Engineer: The target is a NifU C-terminal domain-containing protein from Microbacterium: MQMMSSLIAEVDAALGGLRTALEAGGYGLSVDDVQPDGTVQLAVTAGSEACEECVMPDDMLVLMAERAISERGLALGGVQLRKDWPGK

The starting binder is an antibody Fv: VH: EVQLLESGGGLVQPGGSLRLSCAASGFTIRRAYIGWVRQAPGKGLEWVSSIWVMFGLIYYADSVKGRFTISRDNSKNTLYLQMNSLRAEDTAVYYCAKGEYKYGSLYFDYWGQGTLVTVSS VL: DIQMTQSPSSLSASVGDRVTITCRASQYIRFGLNWYQQKPGKAPKLLIYSNSNLQSGVPSRFSGSGSGTDFTLTISSLQPEDFATYYCQQFDVFTSTFGQGTKVEIK

Backbone model:
């Protein structure tokens, strides 16, 4: 479990730039999990000020996340997104 | 309705600098993806740079990286391309273009008329 | 970067002919491929986006097909106003690359 926590922290650090870009539109980005096969599970959340027209397209977000993880030297699998739009 | 107007082109010596402007109307650049595409005389199209303004995401072609800088003024609805250390191969008509994302694709659906940059001794 | 190679570089055809232009990517493209028309002295005009979607206002004689690395623009019945140079383009978040162009001349 400690190895998975450390890997989640490394992925989270790799995504800092992408998180900042999403925050400009009112969206948050967090790492839910890294699966045993290396698949990264990301959650995108909408804040109270989120601009519906400002959401980054899923395919683009996945590509940017994969590149950020790879550039940090993490040899992980793919990226999967979960969208959590809690009422705005 | 959507319009883009480039300006600031001209004749400049190698090593010189120019700043191009792209004035937009009919949409706000703040939420837009905007690119610069150039075309050397008698040659094809070459992508130069793009900005997704709202996200602060800026990308450059390798041929201009370190020499060209995109910036913007949202209050004037205008994008700029600062071109430094200009070379003869930078001679081209420079277009700005508004991008769109649809069906998993990015593409330029509106283009300006272009502004000519000539880099010559 | 992804290289885009168009064929042919130029062609001559008669009004009414079926014209086919191909574009080959050096690697798999994720966001699909776009086609532009450019007439002398004018800015490019979008024809097709994401492989096969016809832009509004573009005549139905234009069509696009293909996926992965091999793509085709077809003009089913060439008209006099179709004299132009055609460019393919791949476009992702990080970069964009155009083909070198195909000049279509009408006899």
């Amino acid at each position: 479990m400690q190895m998975m926590s450390s890997l989640i922290a490394e992925v989270d650090a790799a995504l800092g730039g992408l998180r900042t870009a999403l925050e400009a539109g009112g969206y948050g980005l967090s790492v839910d999990d890294v699966q045993p096969d290396g698949t990264v599970q990301l959650a995108v959340t909408a804040g109270s000020e989120a601009c519906e027209e400002c959401v980054m397209p899923d395919d683009m977000l996945v590509l940017m996340a994969e590149r950020a993880i790879s550039e940090r030297g993490l040899a992980l699998g793919g990226v999967q997104l979960r969208k959590d739009w809690p009422g705005k | 309705e959507v319009q883009l107007l480039e300006s600031g082109g001209g004749l400049v010596q190698p090593g010189g600098s120019l700043r191009l402007s792209c004035a937009a109307s009919g949409f706000t650049i703040r939420r837009a993806y905007i690119g610069w595409v150039r075309q050397a005389p008698g040659k094809g199209l070459e992508w130069v740079s793009s900005i997704w303004v709202m996200f602060g995401l800026i990308y450059y072609a390798d041929s201009v990286k370190g020499r060209f800088t995109i910036s913007r003024d949202n209050s004037k609805n205008t994008l700029y391309l600062q071109m430094n250390s200009l070379r003869a191969e930078d001679t081209a008509v420079y277009y700005c273009a508004k991008g769109e994302y649809k069906y998993g694709s990015l593409y330029f659906d509106y283009w300006g008329q272009g502004t000519l940059v000539t880099v010559s001794s | 970067d992804i290289q885009m190679t168009q064929s042919p570089s130029s062609l001559s055809a008669s009004v009414g002919d079926r014209v086919t232009i191909t574009c080959r990517a050096s690697q798999y493209i994720r966001f699909g491929l776009n086609w532009y028309q450019q007439k002398p002295g004018k800015a490019p005009k979008l024809l097709i986006y994401s492989n096969s979607n016809l832009q509004s206002g573009v005549p139905s004689r234009f069509s696009g097909s293909g996926s992965g690395t091999d793509f085709t623009l077809t003009i089913s019945s060439l008209q006099p106003e179709d004299f132009a140079t055609y460019y393919c383009q791949q476009f992702d978040v990080f970069t964009s690359t155009f083909g070198q162009g195909t000049k279509v001349e009408i006899k």

Where does it sit?

Analyst: Across a helix carrying Met60, Leu63 and Met64, a loop from Cys51 to Pro57, and another helix around Ala21. Numbering is sequential along each chain; binder residues are labelled heavy or light, and the rest are the target's. All structures and binding effects here are predictions from modelled interfaces, not measurements.

Engineer: What happens with heavy Tyr101Phe and light Val93Asp? The tyrosine rests on Pro57 and Met60, the valine on Met60, Leu63 and Met64.

Analyst: The predicted effect is strongly negative, and the parent stays. The mutant has no reliable pose to inspect. A charge against that greasy patch may be costly, but the lost hydroxyl could matter too.

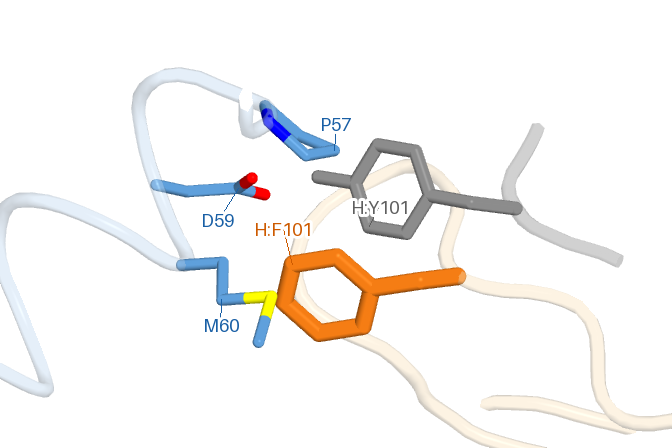
Heavy Tyr101Phe near Pro57, Asp59 and Met60, with the old side chain gray, the new one orange and target residues blue. These views use one predicted model apiece and draw its polar contacts as dashes; the text counts only contacts that most of the models share.

Engineer: And heavy Leu106Ile with light Arg30Asn? The leucine touches Met60; the arginine lies on Leu63 and pairs with Glu66.

Analyst: A predicted loss, so neither stays. Isoleucine still meets Met60, but asparagine only grazes Leu63. Losing the Glu66 salt bridge is a plausible cause, even though light Asp92 gains one with Arg67.

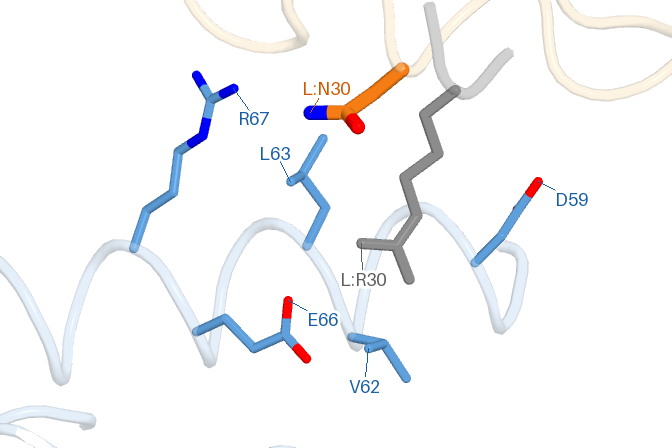
Light Arg30Asn near Leu63 and Glu66.

Engineer: Take heavy Arg31Lys and heavy Phe55Tyr. The arginine brushes Cys51 and Cys54, and the phenylalanine contacts Ala21 and Met56.

Analyst: This mutant is predicted to bind more tightly and becomes the parent. Lysine settles against both cysteines and forms a salt bridge with Glu53. Tyrosine adds Leu22 and Gly25, and hydrogen-bonds to the backbone of Cys54 and Met56. Either edit could help by adding a polar anchor to nonpolar packing.

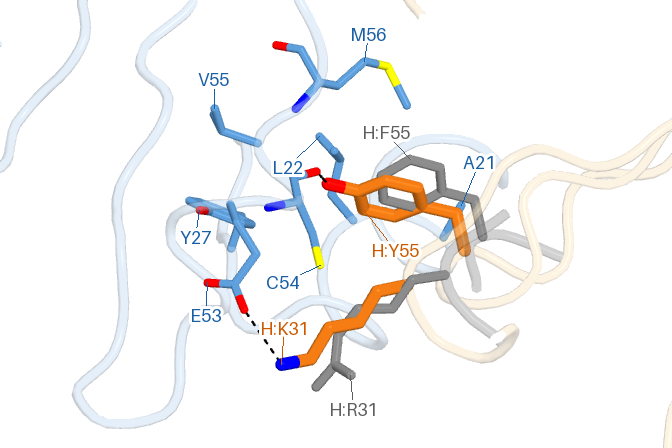
Heavy Phe55Tyr and heavy Arg31Lys near Ala21, Leu22, Glu53, Cys54 and Met56.

Engineer: What about heavy Met54Val and light Val93Pro? In this parent, the methionine touches Gly25, Cys51 and Cys54, and the valine Met60 and Met64.

Analyst: The predicted effect is positive, and both carry forward. Heavy Val54 keeps only Cys54, while light Pro93 covers Met60, Leu63 and Met64. Heavy Tyr55 loses its hydrogen bond to Met56. Proline may stiffen the loop against the hydrophobic helix face, though the credit can't be divided.

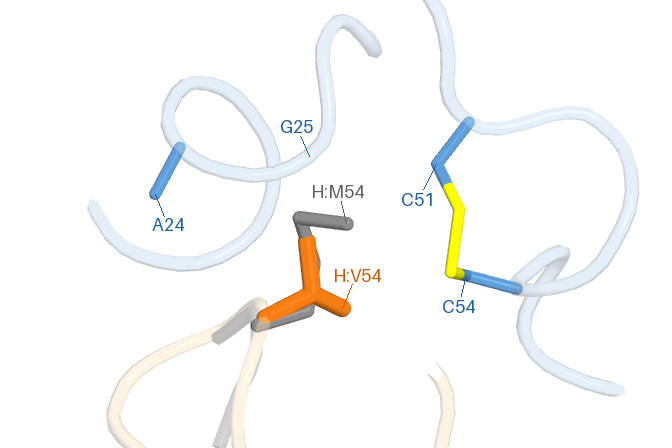
Heavy Met54Val near Gly25, Cys51 and Cys54.

Engineer: Suppose that valine on Cys54 changes again, as heavy Val54Trp?

Analyst: That is predicted to be very harmful, so valine stays. Tryptophan reaches Gly25, Cys51 and Cys54 and hydrogen-bonds to the Gly25 backbone. Those contacts don't explain the loss; perhaps the ring is too bulky here.

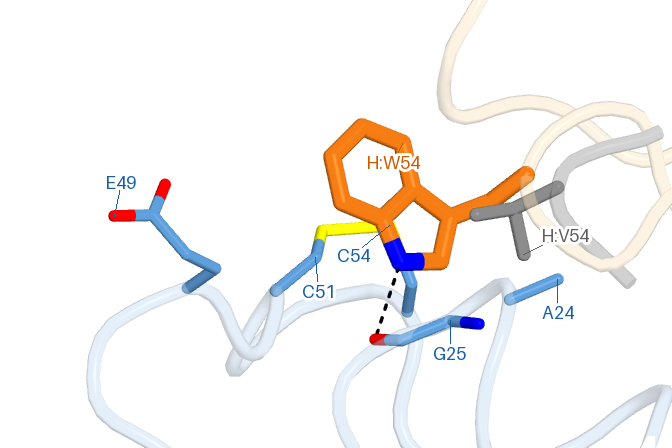
Heavy Val54Trp near Gly25, Cys51 and Cys54.

Engineer: How do light Arg30Phe and light Phe94Trp fare? The arginine meets Leu63 and Glu66, the phenylalanine Leu63, Met64 and Arg67.

Analyst: They give a large predicted loss and are dropped. The pose shifts, putting light Phe30 on Arg67 and light Trp94 on Met60 and Met64. The Glu66 salt bridge goes, and heavy Trp52 leaves Met56 and Pro57. The new rings probably fit the original arrangement poorly.

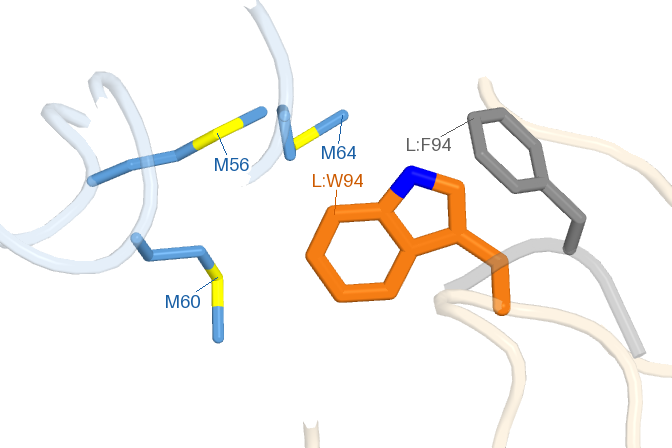
Light Phe94Trp near Met56, Met60 and Met64, with the old binder overlaid on the new pose.

Engineer: Heavy Gly99 makes no stable contact with the target. What does heavy Gly99Ile do?

Analyst: It is predicted to be helpful, and this mutant becomes the parent. Isoleucine has no stable target contact either. However, heavy Tyr33 gains Met60 and heavy Trp52 gains Cys54, while heavy Trp52 leaves Met64 and heavy Tyr101 leaves Met60. The effect seems indirect, perhaps through bracing the loops.

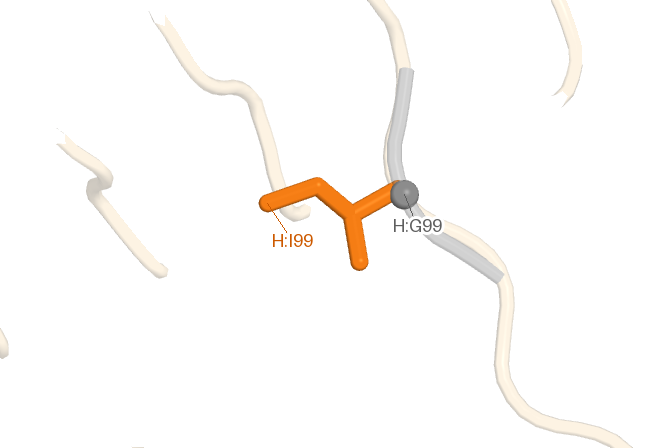
Heavy Gly99Ile, with no target residue close enough to draw.

Engineer: Consider heavy Tyr101Met with light Pro93Thr. The tyrosine now lies on Pro57 and hydrogen-bonds to Asp59; the proline spans Met60, Leu63 and Met64.

Analyst: The mutant is predicted to bind far more weakly, leaving the parent in place. Methionine touches Pro57 and Met60 but loses the hydrogen bond, and threonine retains only Met60. Either change could be responsible.

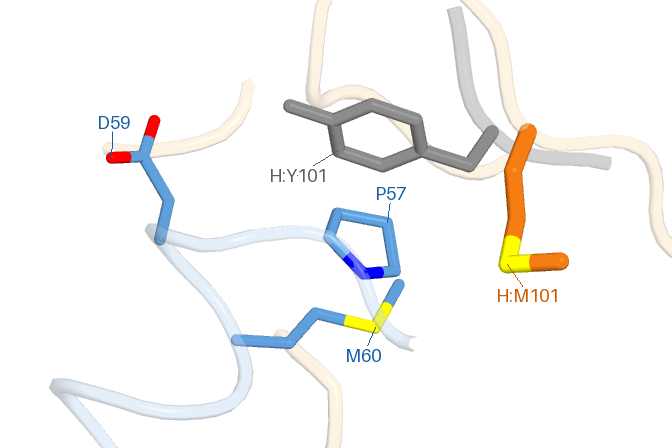
Heavy Tyr101Met near Pro57, Asp59 and Met60.

Engineer: And light Pro93Asp alone, at that same hydrophobic patch?

Analyst: Its predicted effect is strongly negative, so proline stays. Aspartate turns to Arg67, making a salt bridge and a backbone hydrogen bond, but abandons Met60, Leu63 and Met64. The charge pair apparently cannot replace that packing, which may also explain the earlier mutant with aspartate here.

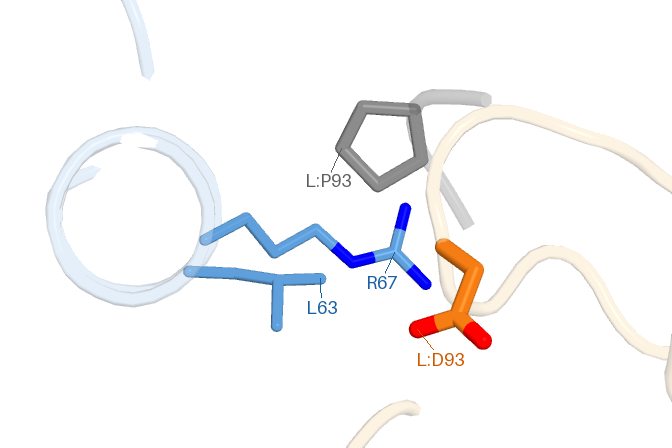
Light Pro93Asp near Leu63 and Arg67, with the old binder overlaid on the new pose.

Engineer: What of heavy Arg30Gln and heavy Tyr55Asn? The arginine skims Ala24. The tyrosine contacts Ala21, Leu22, Gly25, Tyr27 and Met56, and hydrogen-bonds to the Cys54 backbone.

Analyst: The predicted loss is large, and neither is kept. Glutamine finds no lasting contact, asparagine reaches only Ala24, and heavy Trp52 slips off Cys54 and Met56. Removing the ring from between helix and loop is the likelier cause.

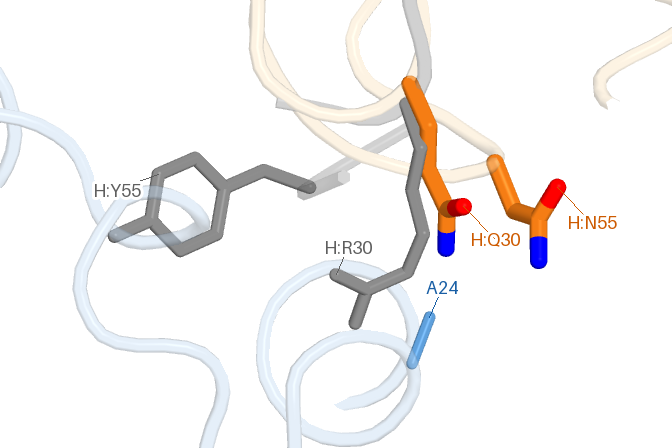
Heavy Tyr55Asn and heavy Arg30Gln near Ala24, with the old binder overlaid on the new pose.

Engineer: Light Arg30 still rests on Leu63 and pairs with Glu66. What about light Arg30Lys?

Analyst: It is predicted to be harmless, with no clear gain, so arginine stays. Lysine only grazes those residues. Keeping a positive charge near Glu66 may be enough, even without a firm salt bridge.

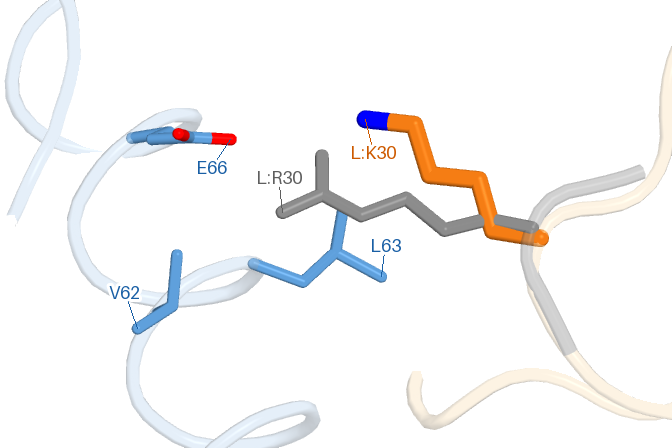
Light Arg30Lys near Leu63 and Glu66.

Engineer: And light Asp92Glu, where the aspartate hardly reaches Leu63?

Analyst: This one is predicted to bind more weakly and is set aside. Glutamate forms a salt bridge with Arg67, but light Pro93 loses Met64, heavy Tyr33 loses Met60 and heavy Trp52 loses Cys54. Reaching for Arg67 may disturb more valuable packing.

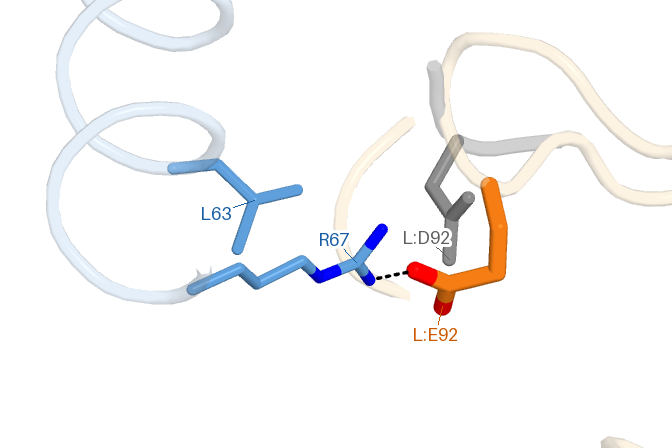
Light Asp92Glu near Leu63 and Arg67.

Engineer: Take heavy Trp52Arg with heavy Gly104Ser. The tryptophan covers Cys54, Met56, Pro57 and Met60; the glycine just brushes Asp59.

Analyst: The predicted effect is about neutral, and the parent stands. Arginine hydrogen-bonds to the backbone of Cys54 and Val55, and serine to Asp59. These bonds may offset the lost aromatic packing.

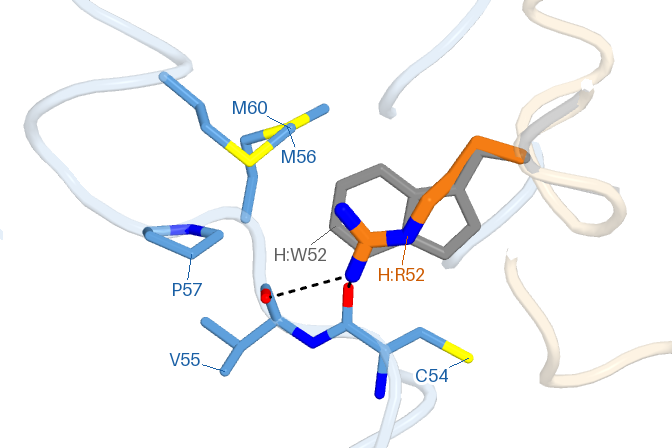
Heavy Trp52Arg near Cys54, Val55, Met56, Pro57 and Met60.

Engineer: What if heavy Lys31His accompanies light Asp92Glu? The lysine lies on Cys51 and Cys54 and pairs with Glu53, while the aspartate grazes Leu63.

Analyst: The pair is predicted to be harmful and isn't carried forward. Histidine keeps the packing but exchanges the Glu53 salt bridge for a hydrogen bond. Glutamate again pairs with Arg67. Since that edit is unfavorable alone, histidine may not be to blame.

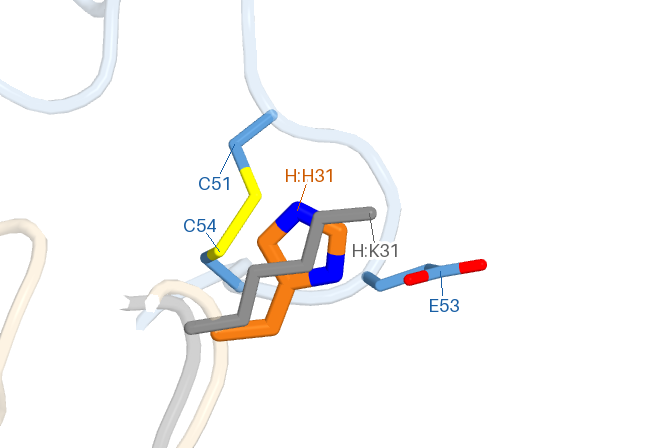
Heavy Lys31His near Cys51, Glu53 and Cys54.

Engineer: How about light Phe31Trp and light Pro93Ser? Both old residues touch Met60 and Leu63, with the phenylalanine also on Asp59 and the proline on Met64.

Analyst: A large predicted loss, so the parent is unchanged. Tryptophan holds Met60 and Leu63 but loses Asp59, and serine leaves the patch for Arg67. That fits the other polar replacements at light 93, although tryptophan may contribute.

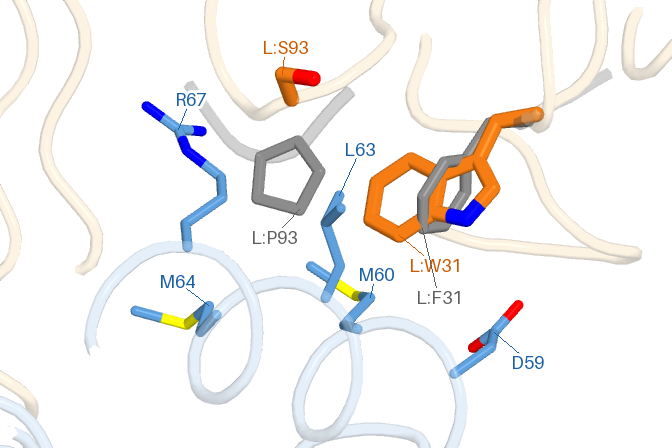
Light Phe31Trp and light Pro93Ser near Asp59, Met60, Leu63, Met64 and Arg67.

Engineer: And heavy Ile34Leu with heavy Gly104Ser? The isoleucine has no regular target contact, and the glycine skims Asp59.

Analyst: Predicted binding is essentially unchanged, and neither is adopted. Leucine also lacks target contacts, while serine again hydrogen-bonds to Asp59. That bond may be worth little, since a carboxylate can bond to water instead.

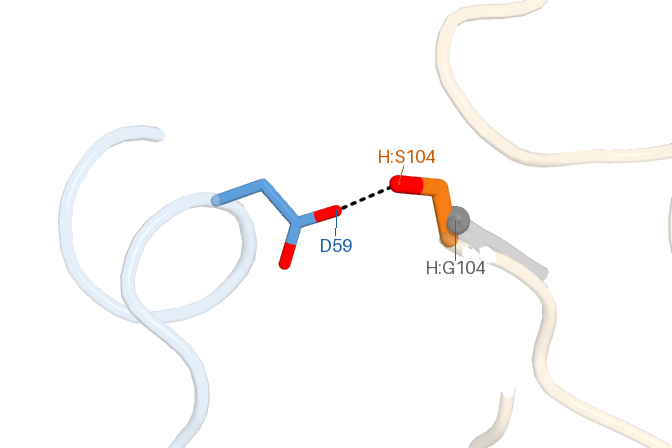
Heavy Gly104Ser near Asp59.

Engineer: Which design comes out best overall?

Analyst: The one carrying heavy Arg31Lys, Met54Val, Phe55Tyr and Gly99Ile, plus light Val93Pro. It is predicted to bind far more tightly than the start, with a confidently modelled interface: VH: EVQLLESGGGLVQPGGSLRLSCAASGFTIRKAYIGWVRQAPGKGLEWVSSIWVVYGLIYYADSVKGRFTISRDNSKNTLYLQMNSLRAEDTAVYYCAKIEYKYGSLYFDYWGQGTLVTVSS VL: DIQMTQSPSSLSASVGDRVTITCRASQYIRFGLNWYQQKPGKAPKLLIYSNSNLQSGVPSRFSGSGSGTDFTLTISSLQPEDFATYYCQQFDPFTSTFGQGTKVEIK

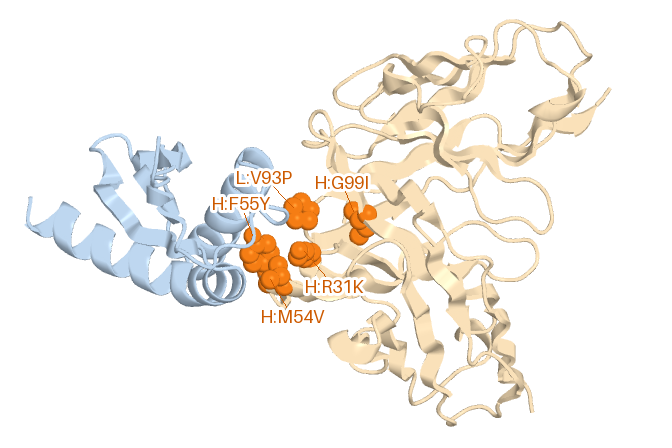
The whole final complex, with the target pale blue, the binder pale orange and side chains that differ from the start as orange spheres.

Engineer: So what does this target want from a binder?

Analyst: The predictions favor nonpolar cover over Met60, Leu63 and Met64, with proline at light 93 and phenylalanines at light 31 and 94. They favor tyrosine at heavy 55, wedged between the Ala21 helix and the Cys54 loop, beside a compact residue at heavy 54. Heavy Trp52 covers that loop, though arginine is tolerated alongside heavy Ser104. Away from direct contact, isoleucine is preferred to glycine at heavy 99.

Around the edge, the favored design has positive side chains at heavy 31 and light 30, facing Glu53 and Glu66, and heavy Tyr101 bonding to Asp59. Several of these preferences rest on paired edits and are less certain. The predictions argue against polar residues at light 93, tryptophan at heavy 54, and giving up hydrophobic packing for a salt bridge to Arg67.